Designing a nanobody against a HicA family toxin

How can a binder grip a surface that mixes flexible, positively charged side chains with small hydrophobic patches and exposed backbone? Polar groups give up water when buried, so they need well-placed partners in return. This site, on a HicA family toxin from a type II toxin-antitoxin system, poses that problem.

Target sequence: MSYRDVARKLATLGCREVPRKGGGSHRKWLNPASGQSTVVPDWGSKDLKTGTVRGVVKQLGLSQIDFDAA

Starting nanobody: EVQLVESGGGLVQPGGSLRLSCAASGFTDDTVSSSWVRQAPGKGLEWIGRIIWDGDTYYNPSLKSLVTISRDNSKNTLYLQMNSLRAEDTATYYCATLILYDSGPLEEYWGQGTTVTVSS

Predicted starting complex, target first:
């Protein structure tokens, strides 16, 4: 799944993308419920590696089951 | 340099209310979130809630009916309103702020804490 797909699921689960002031391929995300944050690569339409996506889910304190269902 | 100073703690009777303040200096518009956390004597840290950059608030579900977090940006001050206080709310209360500098890392800053004692 691409960054857009990951971001949509993260937003559905209540996470928020931190507003950016500059450019770059890495987006910062916060889970306000857990206070945890992570960086998600934005490769446009190119799919992220499955391990990268699983790492993002874990670093934000989300359930993998909930993420997959979102 | 960012500094956070909590105030408003003290002795309060059960059933009472109290508003804590967290004054920030060196504060910038780069704040991502601000949080209240407490530590009862001999216990670990307990998260109370947080307010993020657009003013949305998030609460520990076990506390959400008893607390309200707000922010006055003109004073760079974060507030914690606590109601219906009980002896179990006796703790040191801390504020913490997460800041994202331009191009830089996320930085987390903590205050020294203010003590609330709930006792008859």
């Amino acid at each position: 799944m691409s960054y857009r797909d990951v971001a949509r699921k993260l937003a559905t689960l209540g996470c928020r993308e931190v507003p950016r002031k500059g450019g770059g391929s890495h987006r910062k995300w916060l889970n306000p419920a857990s206070g945890q944050s992570t960086v998600v690569p934005d490769w446009g339409s190119k799919d992220l590696k499955t391990g990268t996506v699983r790492g993002v889910v874990k670093q934000l304190g989300l359930s993998q089951i909930d993420f997959d269902a979102a | 340099e960012v500094q956070l100073v909590e105030s408003g703690g003290g002795l309060v009777q059960p059933g009472g209310s109290l508003r804590l303040s967290c004054a920030a200096s060196g504060f910038t518009d780069d704040t991502v979130s601000s949080s209240w956390v407490r530590q009862a004597p001999g216990k670990g840290l307990e998260w109370i809630g947080r307010i993020i950059w657009d003013g949305d608030t998030y609460y520990n579900p076990s506390l959400k009916s008893l607390v309200t977090i707000s922010r006055d940006n003109s004073k760079n001050t974060l507030y914690l309103q606590m109601n219906s206080l009980r002896a179990e709310d006796t703790a040191t209360y801390y504020c913490a702020t997460l800041i994202l500098y331009d191009s830089g890392p996320l930085e987390e800053y903590w205050g020294q804490g203010t003590t609330v004692t709930v006792s008859s």

All structures and binding effects here are computed, and confirming them would take experiments. Numbering runs sequentially along each chain, not by an antibody scheme. Every swap is made in the binder, on the best design so far, called the baseline.

1. Problem: Binder Trp53 rests against target Arg16 through Pro19, Gly104 makes a backbone hydrogen bond to target Lys28, and Ser33 and Leu106 contribute little contact. Does S33K+W53L+G104A+L106T change the binder's hold? Solution: Yes, the predicted hold is far weaker, and no reliable pose emerges. Losing the broad tryptophan ring is one plausible cause.

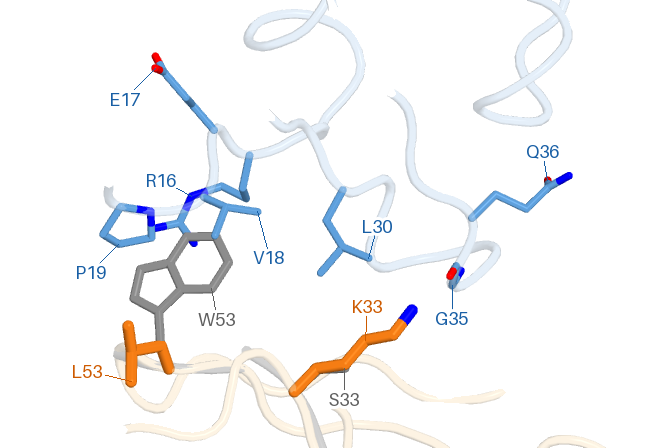
W53L and S33K overlaid on the earlier pose near target Arg16 through Pro19 and Leu30, with old side chains gray, new ones orange and target residues blue. Dashes in these pictures mark polar contacts in a single prediction; the text follows the consensus of the predictions, so the two can differ.

2. Problem: Binder Ile52 touches target Arg16 and Leu30, while Leu100 touches target Lys28. Does I52W+L100Y at least match the baseline? Solution: No, its predicted binding falls short. The pose is uncertain, but the aromatic rings may be too bulky.

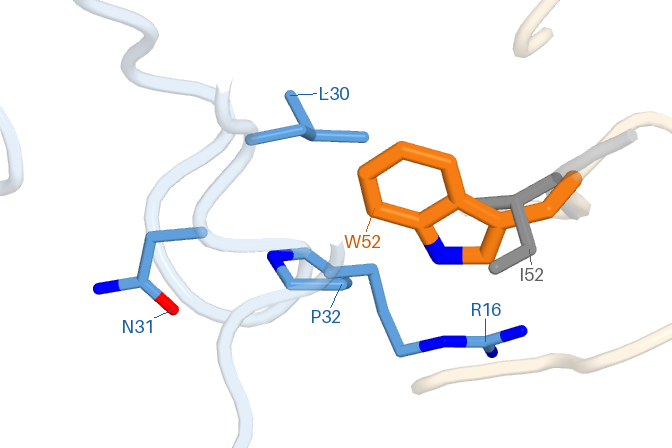
I52W overlaid on the earlier pose near target Arg16, Leu30 and Pro32.

3. Problem: Binder Thr57 and Glu108 have no lasting target contact. Is the effect of T57I+E108Y on affinity positive, negative or null? Solution: Positive in the prediction, making this the baseline. Tyr108 hydrogen-bonds to the backbone of target Gly35, while Ile57 stays uninvolved, so the tyrosine's reach is a likely, though unisolated, contributor.

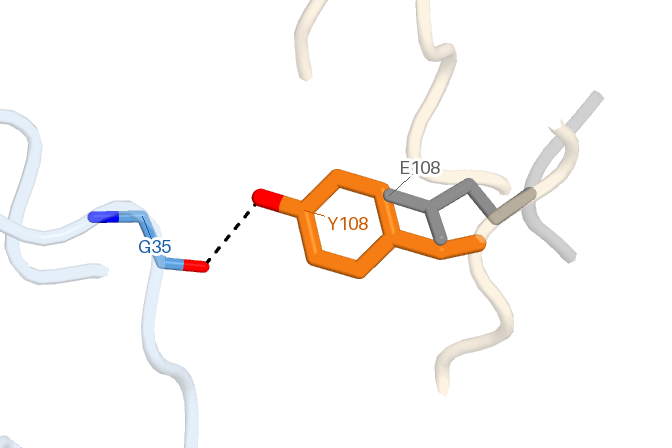
E108Y beside target Gly35.

4. Problem: Binder Ile52 now leans on target Arg16, and Pro105 has no steady partner. Does I52L+P105Y hold on any differently? Solution: Yes, it is predicted to hold better, and both swaps are kept. Leu52 meets target Arg16, Leu30 and Pro32, suggesting that its branching fits better, while Tyr105 finds no partner. Binder Asp30 gains a salt bridge to target Lys28, although the hydrogen bonds from binder Gly104 and Tyr108 disappear.

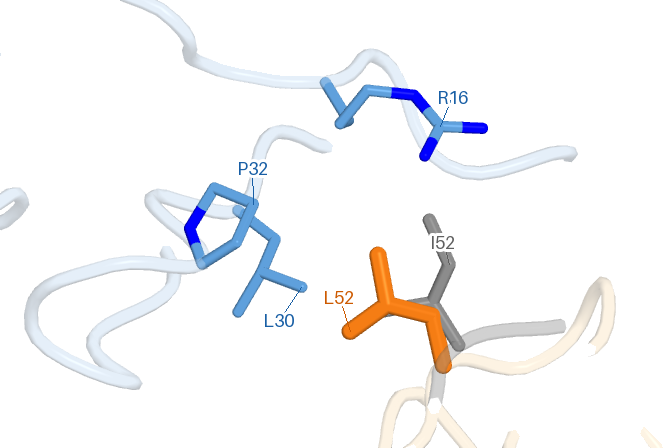
I52L among target Arg16, Leu30 and Pro32.

5. Problem: Binder Leu52 fills that patch, and Asp56 forms a salt bridge with target Arg16. Does L52Y+D56Y clear the baseline's bar? Solution: No, it is predicted to fall far short, with no dependable pose. Crowding by the rings or loss of the charge pair could be responsible.

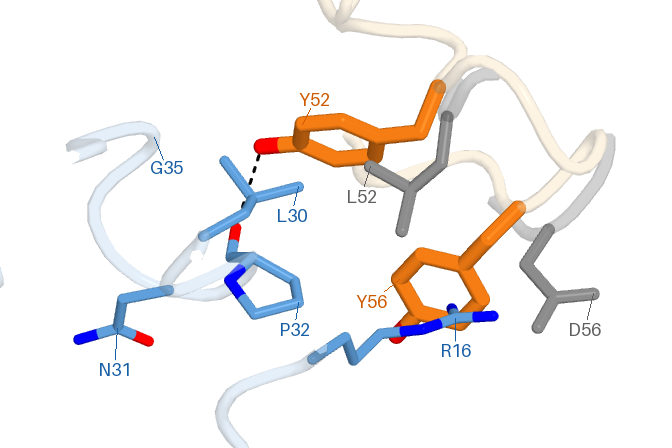
L52Y and D56Y near target Arg16, Leu30 and Pro32.

6. Problem: Binder Leu100 makes a backbone hydrogen bond to target Lys28 and nestles against that residue and Ser37 through Val39; binder Leu106 grazes target Ser37. How does L100T+L106Y affect affinity? Solution: The computed effect is strongly negative. No pose is trustworthy, though short, polar threonine may replace leucine's packing poorly.

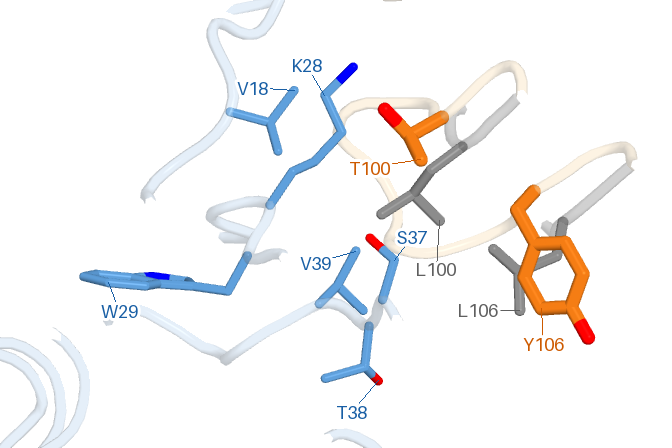
L100T and L106Y overlaid on the earlier pose near target Lys28 and Ser37 through Val39.

7. Problem: Binder Asp29 touches target Lys21, and Val32 sits on target Val18 and Leu30. Does D29Q+V32L alter the grip? Solution: Yes, the modelled grip weakens greatly. The binder shifts, Gln29 loses contact, Leu32 keeps only target Val18, and the salt bridge from binder Asp30 to target Lys21 breaks. Extra bulk or reduced negative charge may unseat CDR1, the first binding loop.

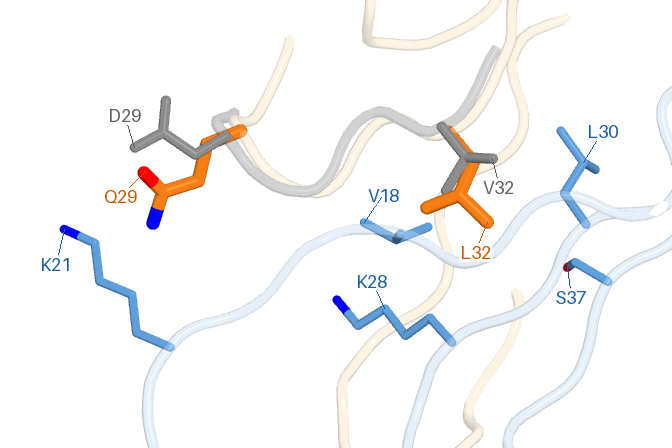
V32L and D29Q near target Val18, Lys21 and Leu30.

8. Problem: Binder Arg50 bonds to the backbone of target Pro32, Asp56 pairs with target Arg16, Leu98 skims target Leu30, and Leu100 lies against target Lys28. Is R50H+D56M+L98V+L100Y as good as the baseline? Solution: No, predicted binding is far poorer. Without a credible pose, the contacts cannot explain why.

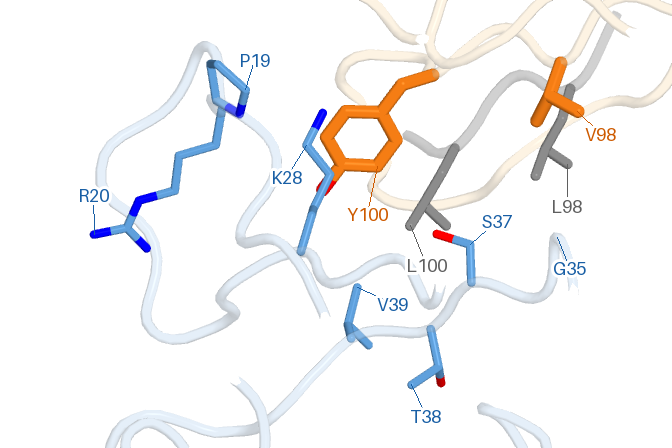
L100Y and L98V overlaid on the earlier pose near target Lys28, Gly35 and Ser37.

9. Problem: Binder Val32 touches target Val18 and Leu30, Asp54 pairs with target Arg16, and Leu100 covers target Lys28 and Ser37 through Val39, where binder Tyr101 makes glancing contact. Which way does V32I+D54E+L100M+Y101F move affinity? Solution: Downward, as computed. Glu54 keeps the salt bridge, but Met100 moves to target Val18 and Lys21, and binder positions 32 and 52 both lose target Leu30. Poorer hydrophobic packing seems a reasonable explanation.

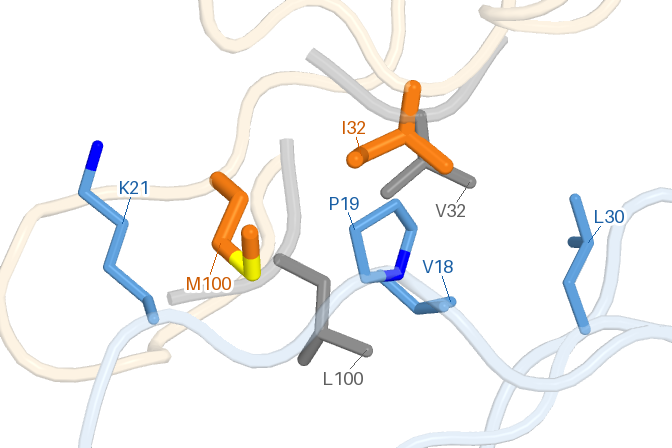
L100M and V32I near target Val18, Lys21 and Leu30, with the old binder overlaid on the new pose.

10. Problem: Binder Asp56 pairs with target Arg16, while Tyr101, Ser103 and Gly104 only brush target Lys28, His26 and Val39. Does D56S+Y101Q+S103D+G104D change the hold? Solution: Yes, the predicted hold improves, and all four swaps enter the baseline. In a shifted pose, Asp103 hydrogen-bonds to the backbone of target Lys21 and Gly22, Asp104 makes a backbone hydrogen bond to target Lys28, and Tyr108 regains target Gly35. Ser56 gives up the salt bridge, and Gln101 has no steady contact. A more acidic CDR3 loop probably suits this basic stretch.

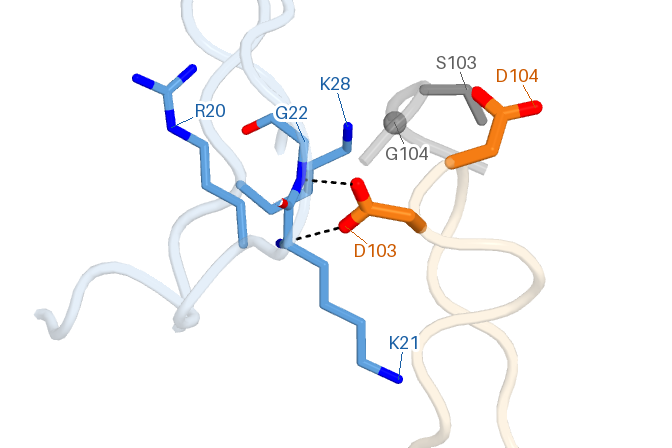
S103D and G104D near target Lys21, Gly22 and Lys28, with the old binder overlaid on the new pose.

11. Problem: Binder Leu100 now only grazes target Val18 and Pro19, while Tyr108 bonds to target Gly35. Does L100V+Y108L measure up to the baseline? Solution: No, it is predicted to miss by a wide margin. Val100 scarcely reaches target Lys21, and Leu108 loses contact. Leucine's side chain cannot hydrogen-bond, which may account for the drop.

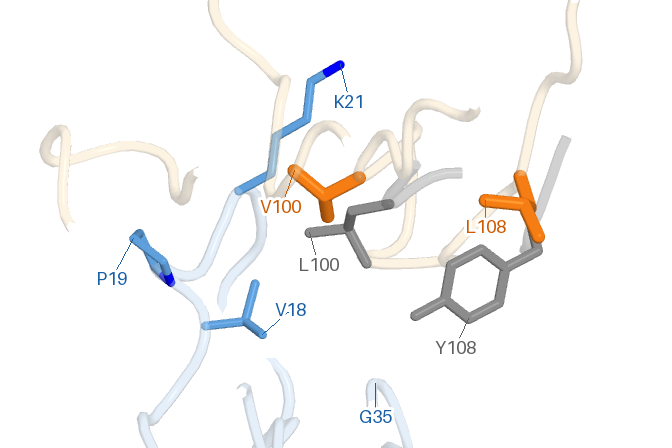
L100V and Y108L near target Val18, Lys21 and Gly35.

12. Problem: Binder Val32 touches target Val18, Ser33 skims target Leu30, and Asp103 and Tyr108 bond to target backbone. What does V32I+S33W+D103L+Y108H do to affinity? Solution: The predicted effect is sharply negative. Ile32 keeps its contact, Trp33 presses on target Leu30 and Leu103 on target Lys21, but positions 103 and 108 lose their hydrogen bonds. Added packing apparently fails to compensate.

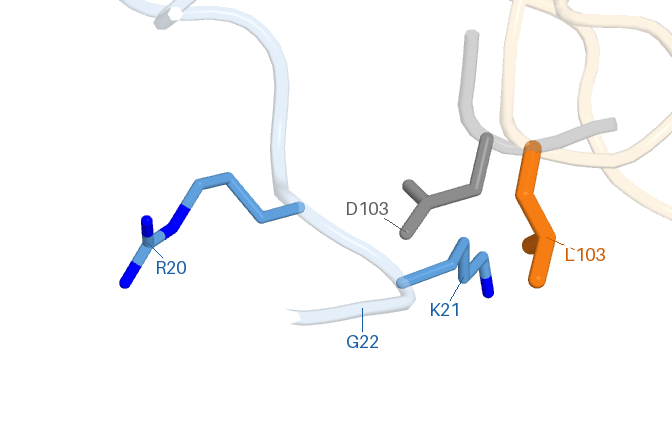
D103L beside target Arg20, Lys21 and Gly22.

13. Problem: Binder Arg50 bonds to and rests on target Pro32, and Leu100 lightly touches target Val18 and Pro19. Does R50H+L100Y grip differently? Solution: Yes, it is predicted to grip much less well. Yet His50 preserves both interactions, and Tyr100 lies against target Val18, Arg20 and Lys28. The contacts leave this loss unexplained.

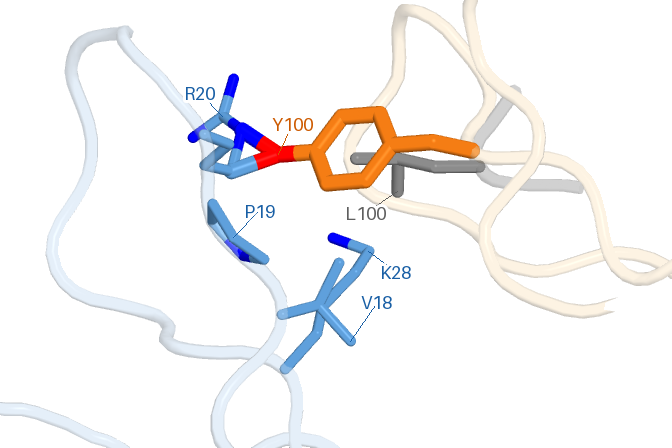
L100Y among target Val18, Arg20 and Lys28.

14. Problem: Binder Ser33 grazes target Leu30, and Tyr58 hydrogen-bonds to target Arg16 while covering target Pro32. Does S33Q+Y58L reach the baseline's level? Solution: No, computed binding falls well below it. Gln33 meets target Leu30, and Leu58 meets target Pro32 and Ala33. The missing tyrosine hydroxyl may matter, as may binder Trp47 losing its contact with target Ala33.

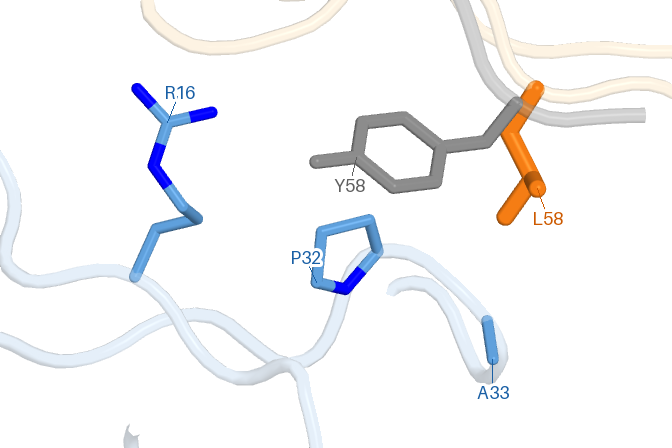
Y58L near target Arg16, Pro32 and Ala33.

15. Problem: Binder Arg50 and Leu52 both contact target Pro32, Leu106 leans on target Lys28, and Tyr108 bonds to target Gly35. Is R50V+L52S+L106Y+Y108H positive, negative or null for affinity? Solution: Strongly negative in the prediction, with no settled pose. Disturbing several contacts together probably removes too much support.

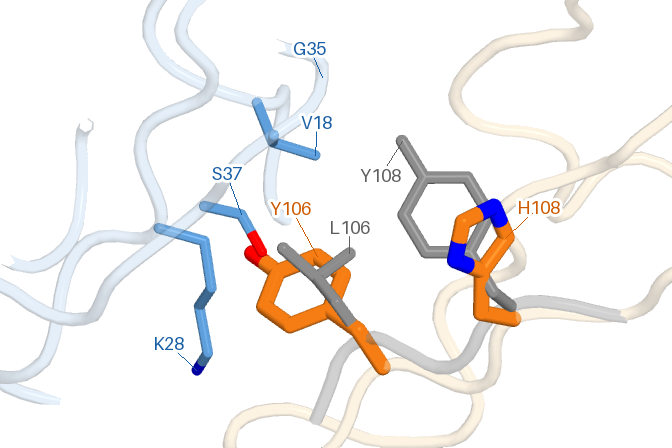
L106Y and Y108H overlaid on the earlier pose near target Lys28, Gly35 and Ser37.

16. Problem: Target Arg16 is flanked by binder Leu52, paired with Asp54 and brushed by Ser56, while binder Leu106 touches target Lys28. Does L52V+D54E+S56N+L106D shift the binder's hold? Solution: Yes, the expected hold is far looser. No convincing pose results, but changed side-chain lengths around the arginine could spoil the fit.

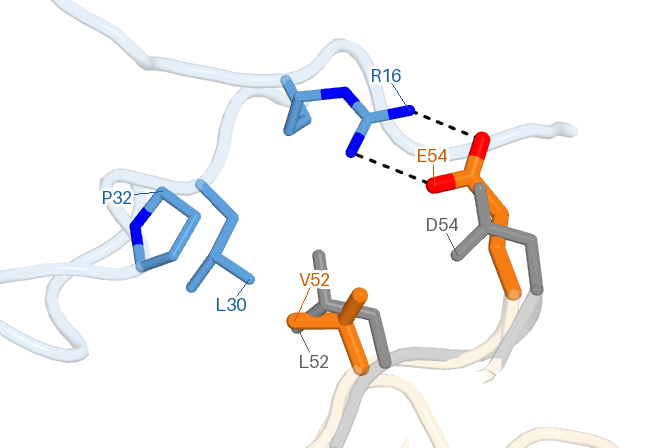
L52V and D54E near target Arg16, Leu30 and Pro32.

17. Problem: Binder Ser33 and Gln101 make little or no contact, whereas Asp103 bonds to target Lys21 and Gly22, and Tyr108 to target Gly35. Can S33L+Q101L+D103S+Y108R match the baseline? Solution: No, its predicted binding trails far behind. Leu33 reaches target Leu30 and binder Arg50 gains bonds to target backbone, but Ser103 and Arg108 disengage. Those losses likely outweigh the gains.

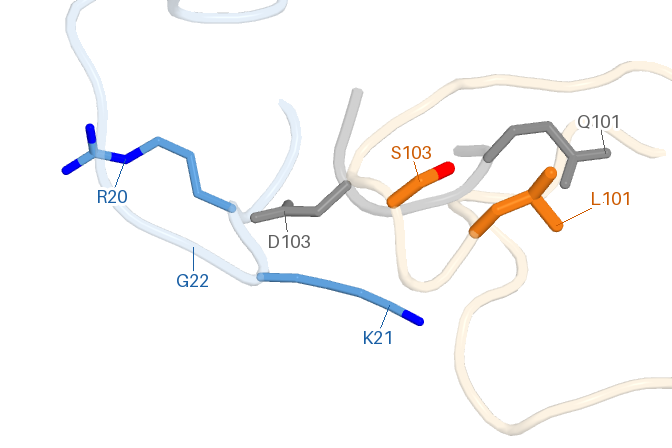
D103S and Q101L near target Arg20, Lys21 and Gly22.

18. Problem: Binder Tyr58 engages target Arg16 and Pro32, and Asp104 has a backbone hydrogen bond to target Lys28. How does affinity respond to Y58W+D104A? Solution: The modelled effect is negative. Trp58 still covers target Pro32 but lacks the bond to target Arg16. Ala104 only skims target Lys28, though binder Asp103 takes over the backbone bond, perhaps limiting the damage.

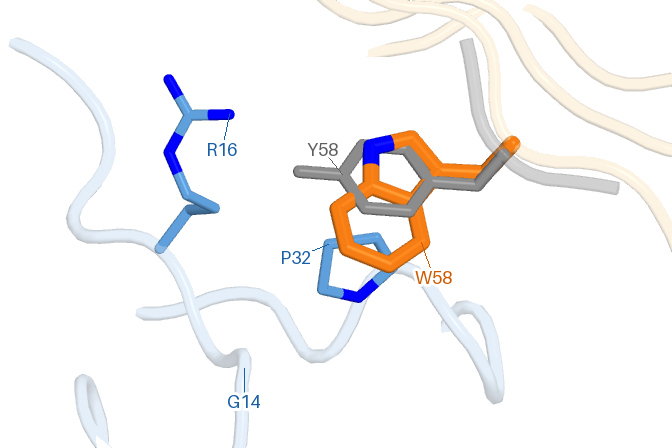
Y58W near target Gly14, Arg16 and Pro32.

19. Problem: Binder Arg50 and Tyr58 both lie against target Pro32, bonding to its backbone and to target Arg16, respectively. Does R50Y+Y58A hold on differently? Solution: Yes, it is predicted to lose much of its hold. Tyr50 touches target Pro32 and Ala33 without the hydrogen bond, and Ala58 loses contact. A new bond from binder Ser56 to target Arg16 appears insufficient to compensate.

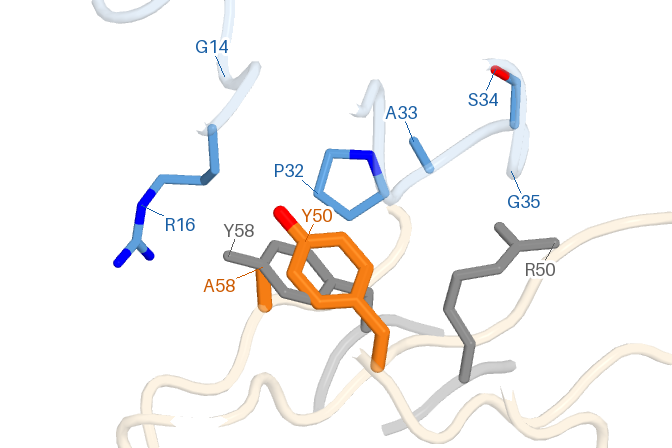
R50Y and Y58A near target Arg16, Pro32 and Ala33.

The best design is variant 10, which carries I52L+D56S+T57I+Y101Q+S103D+G104D+P105Y+E108Y. It is predicted to bind far better than the start, with moderate confidence in the modelled interface.

Final sequence: EVQLVESGGGLVQPGGSLRLSCAASGFTDDTVSSSWVRQAPGKGLEWIGRILWDGSIYYNPSLKSLVTISRDNSKNTLYLQMNSLRAEDTATYYCATLILQDDDYLEYYWGQGTTVTVSS

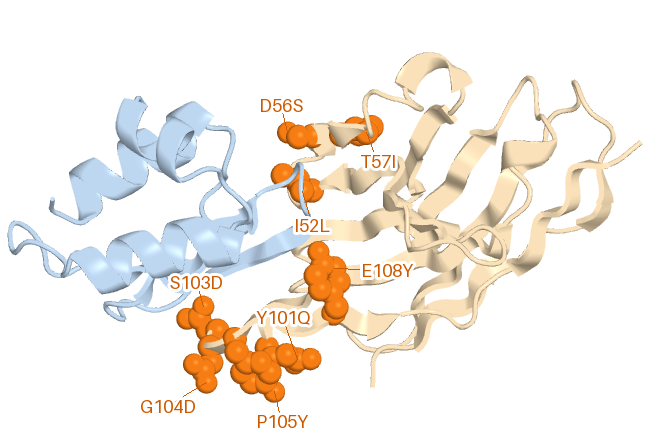
The final complex, with the target pale blue, the binder pale orange and side chains that differ from the start as orange spheres.

What does this target want? The predictions favor a binder that surrounds target Arg16 and Pro32 with a medium-sized aliphatic Leu52, a broad aromatic Trp53, an acidic Asp54, and the hydrogen-bonding Arg50 and Tyr58. Near target Lys21 and Lys28 they favor acidic binder residues: Asp30, Asp103 and Asp104. Binder Tyr108 reaches the backbone of target Gly35, while Val32 and Leu106 supply compact hydrophobic contacts.

The predictions disfavor aromatic or smaller residues at binder position 52, larger ones at 32 and 33, replacing Leu100, and giving up hydrogen bonds at 50, 58, 103 or 108 for extra packing. Because every variant combines swaps, these preferences remain inferences about individual positions.